A minibinder for an Actinomycetes antibiotic biosynthesis monooxygenase

The binder covers a patch of antibiotic biosynthesis monooxygenase, from Actinomycetes, where strands and helices meet a proline-containing loop. It is a helical minibinder of 75 residues. All structures and effects on binding described here come from computational prediction, not from laboratory measurement.

Target sequence: MISRVVVTYSIRPETRDEHVRLIEGVFAQLDAEAPSTVDYQVLCRDDGVSFVHVSSHETEDGSNPIPQLAAFQEFQRDIASRLTGPPQSSAATLVAEYLGRG

Starting binder sequence: MSNLLENYKNLSKKEREKQRKIVEKYFELYKKADKEFEKNGGDSEEAKKLAVELFNFFFSHGMPPEIVAEVKKEQ

The predicted pose of the binder on its target:
């Protein structure tokens, strides 16, 4: 079963460099461990403070490896102090997908 | 495309009820967090706890659109 999540939130502008650094740490750990059951992207909108996380995972038990990463736990540690309000999840269905890059 | 939407239509009664409880928990957590951020800001210990709990929740569960719409109507 594939679970899909879209998370949106905004951060305080002065925390952007730290926020991005922590996200880059998560993706460095993902690159090193290379789990095959997850897709994950983080986007920052043109205002420099609005972030969108898009992720999917597929496992027999529905577990997601991302929350278990030490770098993700570090990313979360002080995330509230960077946020301007609580993060929101949006329900999403994959309508279509094209993967032209290997 | 229609097959992706049918994945949620094929849930058993038991699995739909499980998904409803998950969606209801999300709205409960979000309401608590929204009030805490508005009242005390993100530096409060409760805001820190709730934000971590929300992120862990999002990455642990899917959010089926039909069930989300149903729970929203009941709010």
């Amino acid at each position: 079963m594939i679970s899909r999540v879209v998370v949106t939130y905004s951060i305080r502008p002065e925390t952007r460099d730290e926020h991005v650094r922590l996200i880059e740490g998560v993706f460095a750990q993902l690159d090193a461990e290379a789990p095959s059951t997850v897709d994950y992207q983080v986007l920052c909108r043109d205002d420099g403070v609005s972030f969108v996380h898009v992720s999917s995972h597929e496992t027999e038990d529905g577990s997601n490896p991302i929350p278990q990463l030490a770098a993700f736990q570090e990313f979360q540690r002080d995330i509230a102090s960077r946020l301007t309000g609580p993060p929101q999840s949006s329900a999403a269905t994959l309508v279509a997908e094209y993967l032209g890059r290997g | 495309m229609s097959n992706l939407l049918e994945n949620y239509k094929n849930l058993s009664k038991k699995e739909r009820e499980k998904q409803r409880k998950i969606v209801e928990k999300y709205f409960e957590l979000y309401k608590k967090a929204d009030k805490e951020f508005e009242k005390n800001g993100g530096d409060s210990e409760e805001a820190k706890k709730l934000a971590v709990e929300l992120f862990n929740f999002f990455f642990s569960h899917g959010m089926p659109p039909e069930i989300v719409a149903e729970v929203k109507k009941e709010q």

Each round alters the working design, meaning the best binder so far, and is judged against it.

The first round combines A33P and M63K. Binder A33, in helix 2, rests on target P86, and binder M63, in a loop, on target A91. How does this pair rate as a change to binding? Very harmful, by prediction. No reliable bound arrangement emerges. Proline may disrupt the helix and lysine may suit a nonpolar contact poorly, but their effects cannot be separated. Neither is kept.

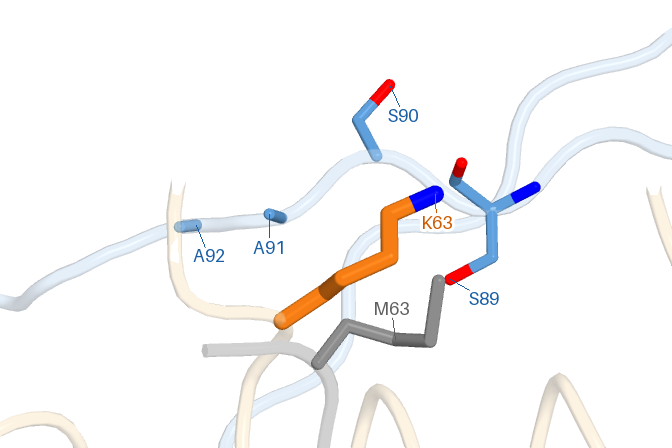
M63K, overlaid on the earlier pose near target S89, S90, A91 and A92, with the old side chain gray, the new one orange and target residues blue. Each close-up shows one of several predicted models, with close polar atoms joined by dashes; only those that persist from model to model count as bonds in the text.

Binder L4, in helix 1, only grazes target L94. Where does L4M belong: stronger binder, weaker binder or no change? No change is predicted. Methionine finds no lasting contact, which suggests a peripheral position. The working design keeps leucine.

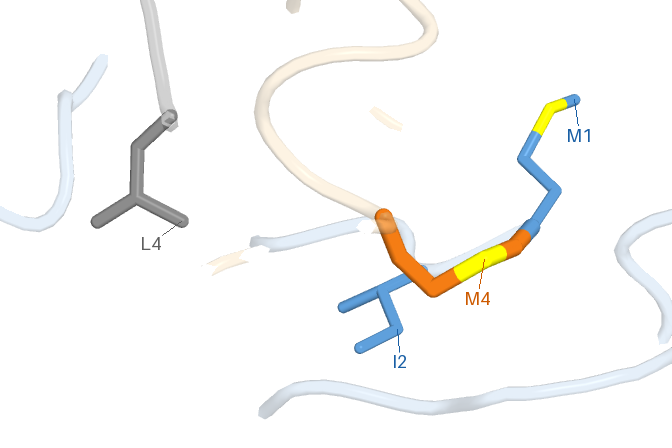
L4M near target M1 and I2, with the old binder overlaid on the new pose.

Binder F37, in helix 2, lies against target A80, L83, G85 and P86. Does F37L make a better or a worse binder? A worse one, as modelled. Leucine still reaches G85 and P86 but gives up A80 and L83, probably because it covers less surface than the ring. The substitution is dropped.

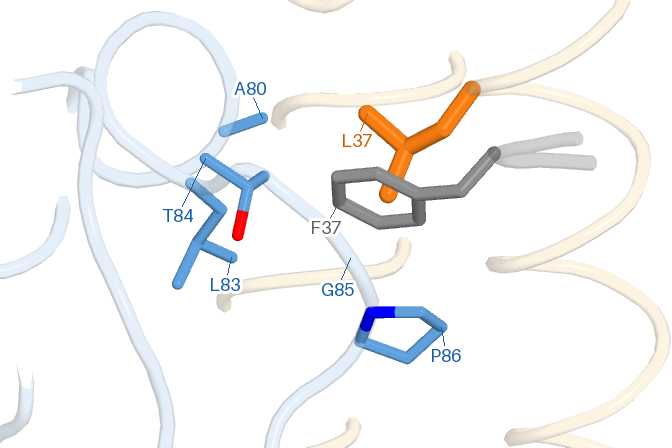
F37L beside target A80, L83, T84, G85 and P86.

Binder F58, in helix 3, sits against target V7, P87, Q88 and S89. How would you rate F58R for binding? Neutral, the prediction says. The binder shifts, and arginine hydrogen-bonds to the backbone of target D61 and G62, while binder K48 gains a salt bridge to target D78. New polar contacts may offset the lost packing. F58 stays.

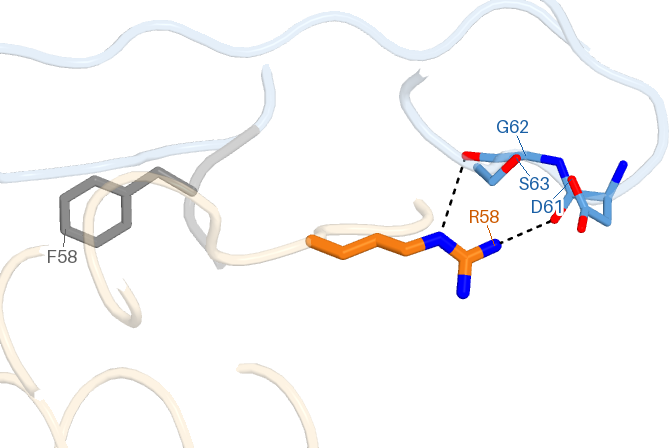
F58R near target D61, G62 and S63, with the old binder overlaid on the new pose.

Binder A47, in helix 3, just brushes target A80. Would you sort A47R under stronger, weaker or unchanged? Weaker, by prediction, so it is discarded. The variant cannot be placed on the target with confidence, leaving no contacts to explain the result. A long, charged side chain may be hard to accommodate here.

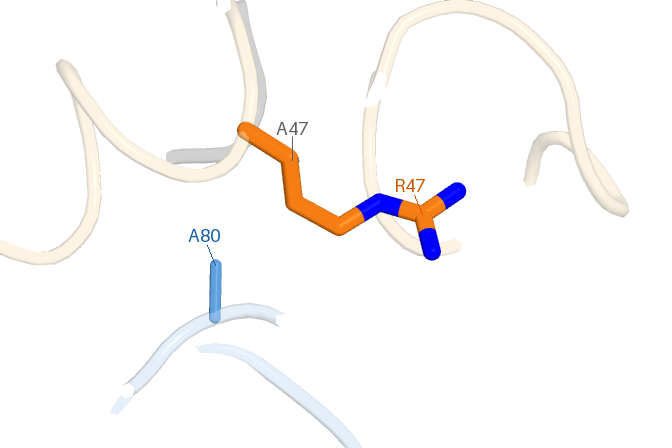
A47R beside target A80.

This round pairs Y30A with F37Y in helix 2. Binder Y30 lies along target P86, P87 and Q88 and hydrogen-bonds to Q88, while binder F37 covers the neighbouring stretch. Is the resulting binder better or worse? Worse, as computed. Y37 retains the phenylalanine's partners, but A30 has no stable contact. Losing the ring and hydroxyl at position 30 is a plausible cause, though this round does not isolate it. Both are set aside.

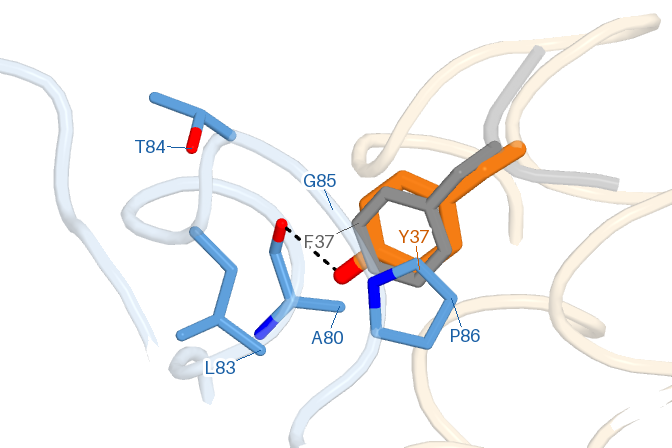
F37Y beside target A80, L83, T84, G85 and P86.

Binder L54, in helix 3, leans on target P87. How does L54F rate as a change to binding? Harmful, according to the prediction. No dependable pose is found, so it is only a guess that the larger, rigid ring crowds the target's loop. Leucine remains.

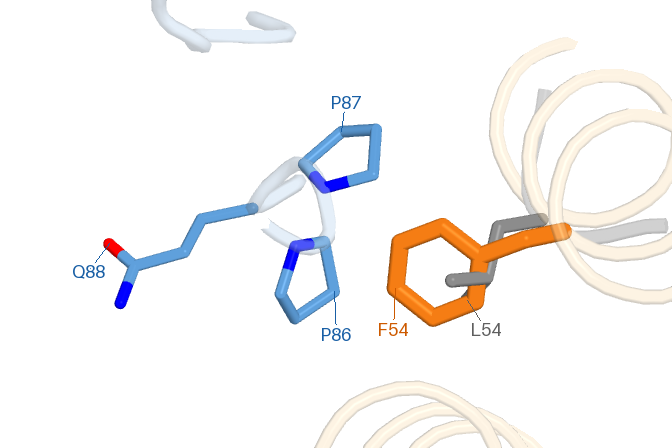
L54F beside target P86, P87 and Q88.

Binder N56, in helix 3, hydrogen-bonds to target Q76. Which bin takes N56H: stronger, weaker or no change? No change, as modelled. Histidine loses the bond and only skims target P67, Q68 and Q76. The bond may be worth little, as is common where water competes for polar groups. Asparagine is retained.

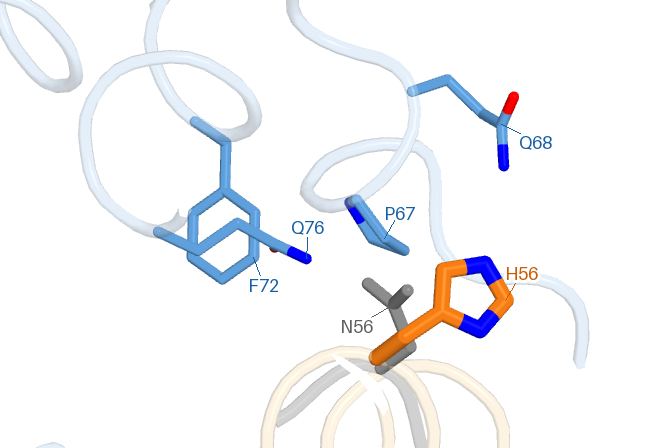
N56H among target P67, Q68, F72 and Q76.

Binder G42, in a loop, forms a backbone-to-backbone hydrogen bond with target S81. Can you judge whether G42L gives a better or a worse binder? A worse one is predicted, and its placement is uncertain. Glycine allows backbone angles that leucine disfavours, which this turn may need. The working design keeps it.

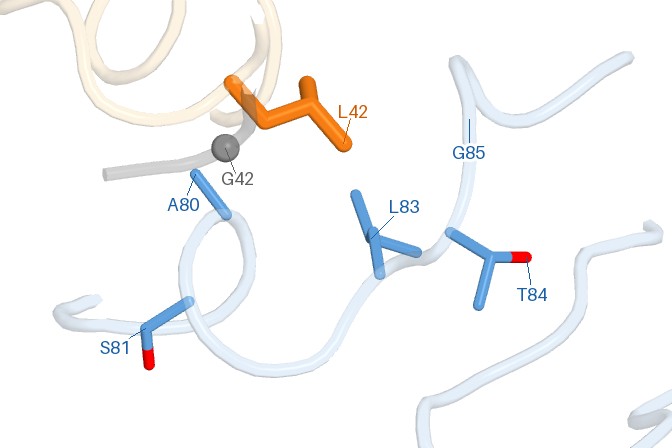
G42L near target A80, S81, L83, T84 and G85.

Now F37L comes with K48M. Binder F37 covers target A80, L83, G85 and P86, and binder K48, in helix 3, also touches A80. What rating does the pair earn for binding? Very harmful, as computed, with no trustworthy pose. The drop exceeds that of F37L alone, so removing lysine seems to add harm, perhaps by forfeiting a possible salt bridge to target D78. Neither is adopted.

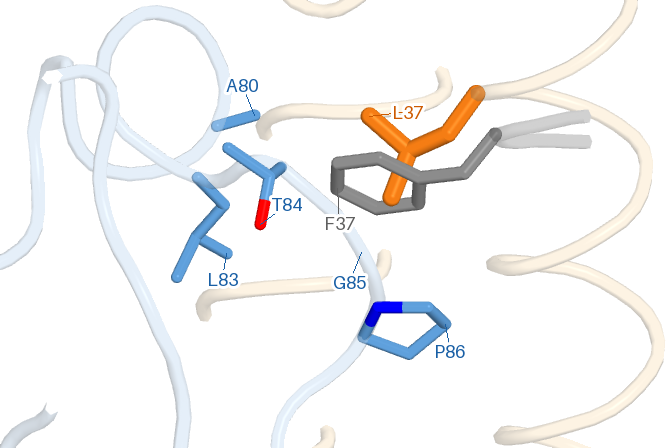
F37L with target A80, L83, T84, G85 and P86.

In this round L4M accompanies P65V. Binder L4 grazes target L94, and binder P65, in helix 4, rests on target A91. Stronger, weaker or no change? Weaker binding is expected. Valine still meets A91, but binder Y26, Y30 and M63 each lose some packing. Since L4M alone is neutral, P65V is the likelier cause, possibly because proline helps set the start of its helix. Both are dropped.

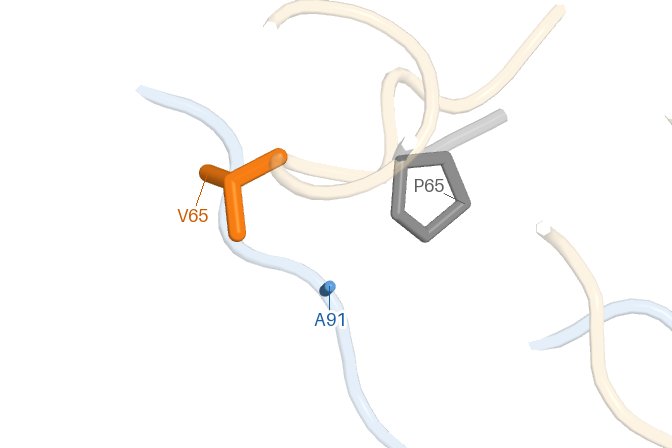
P65V beside target A91, with the old binder overlaid on the new pose.

Binder F58 contacts target V7, P87, Q88 and S89. How would you rate F58I for binding? Beneficial, by prediction. Isoleucine holds on to V7, P87 and S89, and neighbouring binder F59 gains target V7 and H53, although binder F55 loses V7 and binder G42 loses its hydrogen bond. A more compact hydrophobic side chain may let helix 3 settle better against the strands. F58I enters the working design.

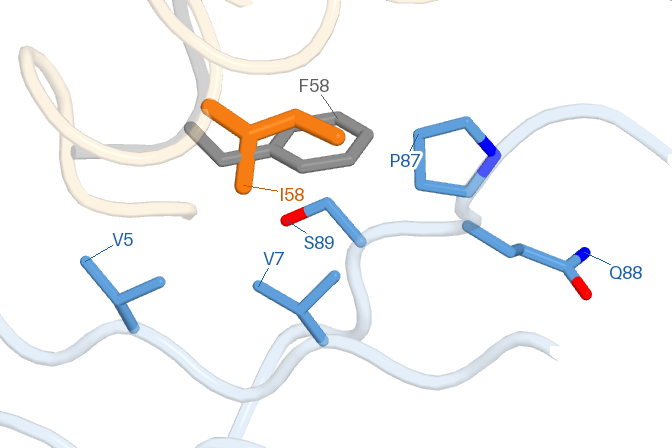
F58I among target V5, V7, P87, Q88 and S89.

Binder F59 now touches target V5, V7, Y40, H53, I66, P67 and F72, with a backbone hydrogen bond to target N64. Does F59L fall under stronger, weaker or unchanged? Stronger, as modelled. Leucine keeps V7, P67, F72 and the bond, while binder F55 picks up target V7, H53 and F72. The smaller residue touches less itself but appears to make room for the nearby ring. F59L is carried forward.

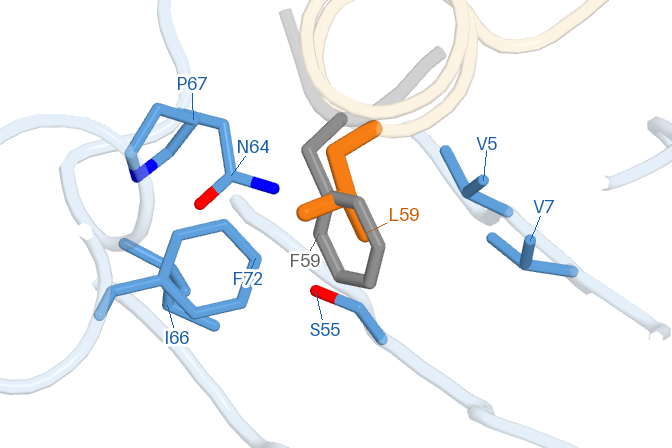
F59L among target V5, V7, S55, N64, I66, P67 and F72.

Binder D34, in helix 2, is only just in contact with target P86. Would D34E make the binder better or worse? Neither; predicted binding stays comparable. Glutamate keeps the charge and the same glancing contact, so the extra length seems to offer nothing. Aspartate stays.

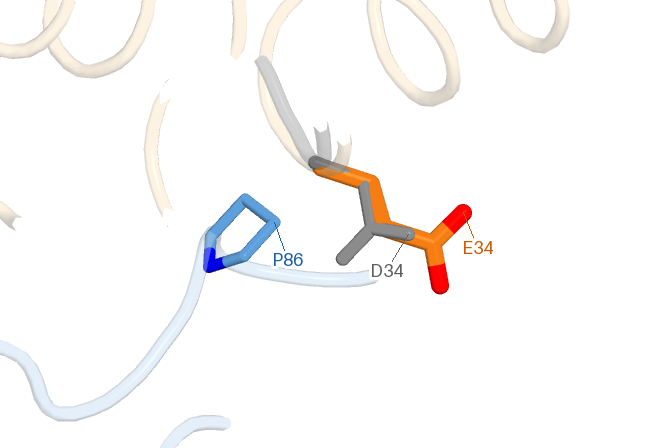
D34E beside target P86.

Binder F37 still spans target A80, L83, G85 and P86. How does F37Y rate on its own? Neutral, as computed. Tyrosine keeps those partners, adds target T84 and hydrogen-bonds to the backbone of A80. The cost of taking its hydroxyl out of water may cancel the gain. It is not adopted, but it strengthens the suspicion that Y30A caused the earlier pair's decline.

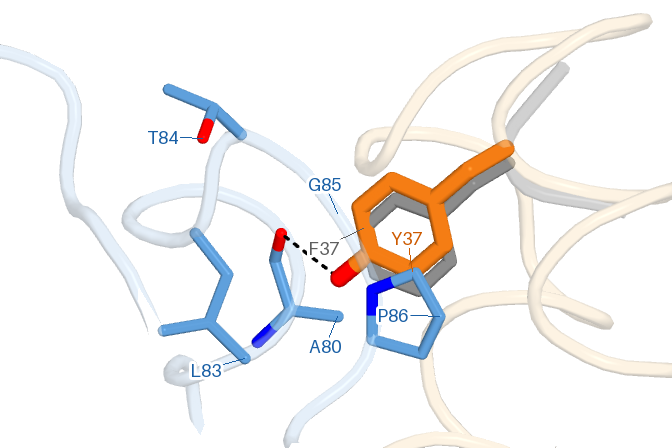
F37Y with target A80, L83, T84, G85 and P86.

This round joins F37L to G62P. Binder F37 covers target A80, L83, G85 and P86, and binder G62, in a loop, makes a backbone hydrogen bond to target S3. Where does the pair belong: stronger, weaker or no change? Stronger, by prediction. Proline lies against target S3, R4 and V5, leucine again reaches only G85 and P86, and binder D34 and N56 gain packing on target P86 and P67, respectively. Because F37L alone hurts an earlier design, proline's added surface and rigidity may be responsible, but G62P is not tested alone. Both join the working design.

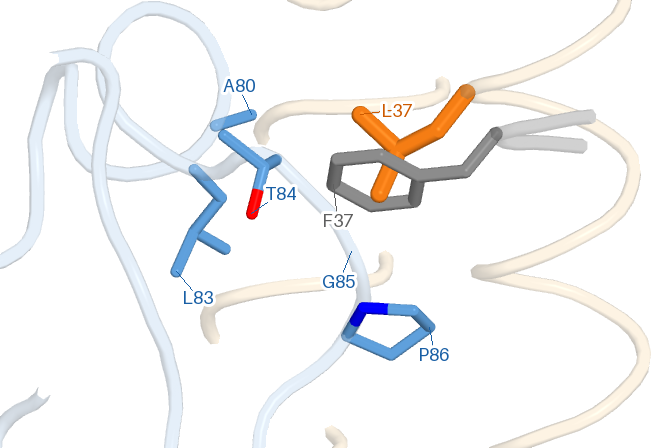
F37L next to target A80, L83, T84, G85 and P86.

Binder S2, in helix 1, has no persistent contact with the target. Is the binder better or worse with S2K? Neither; it is modelled as comparable. Lysine finds no partner either, presumably because this position lies outside the interface. Serine remains.

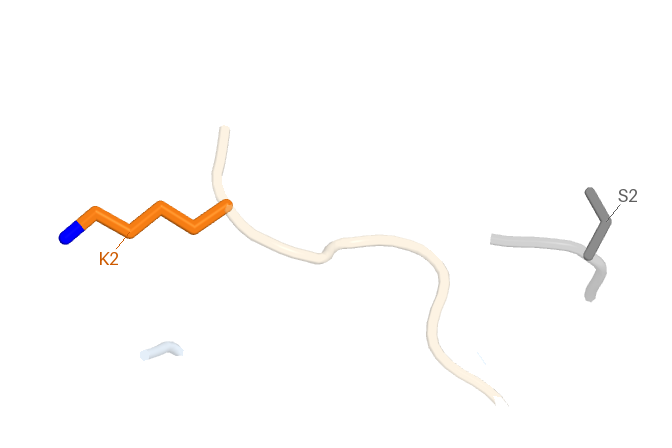
S2K, with the old binder overlaid on the new pose and no target residue close enough to draw.

Here L37V is paired with P62I. Binder L37 rests on target G85 and P86, and binder P62 on target S3, R4 and V5. How do these substitutions rate for binding? Very harmful, the prediction says, and no convincing complex forms. Valine is shorter and less suited to helices, and isoleucine lacks proline's backbone constraint, so either could contribute. Neither is kept.

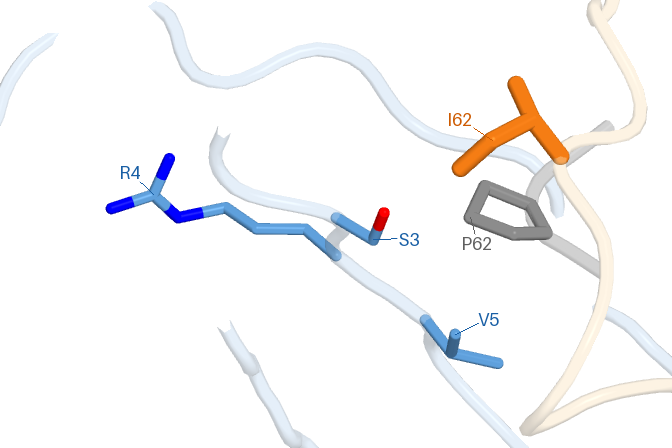
P62I, overlaid on the earlier pose near target S3, R4 and V5.

The best design overall carries F37L, F58I, F59L and G62P. It is predicted to be a far better binder than the starting design, and its interface is modelled with confidence.

Final binder sequence: MSNLLENYKNLSKKEREKQRKIVEKYFELYKKADKELEKNGGDSEEAKKLAVELFNFILSHPMPPEIVAEVKKEQ

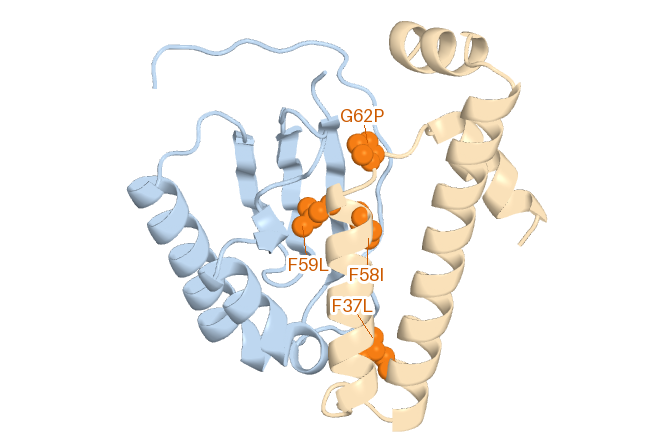
The whole final complex, with the target pale blue, the binder pale orange and side chains that differ from the start as orange spheres.

The predictions favor a hydrophobic face on binder helix 3 with one large ring among smaller aliphatic neighbours. Binder F55, never substituted here, lies against target V7, Y9, H53, F72, F75, I79 and P87. Around it, L54, I58 and L59 each fare better than phenylalanine at the same position.

Along the target's stretch from G85 to S89, the favored design places binder Y26 and Y30, which both pack and hydrogen-bond, though Y26 is untested. Binder position 37 accepts phenylalanine or tyrosine, while leucine succeeds only in the design that also gains P62 against the target's first strand. In and near the binder's turns, the predictions favor G42, P62 and probably P65. They also favor a small residue at 47 and probably lysine at 48, facing target D78.

The substitutions tried at binder positions 2, 4, 34 and 56 make little predicted difference, and an extra hydrogen bond need not help. The predictions argue against crowding helix 3 with rings, placing arginine at 47 or putting leucine at 42. On the less certain evidence of paired substitutions, they also discourage stripping the ring from Y30, combining proline at 33 with lysine at 63, and combining valine at 37 with isoleucine at 62.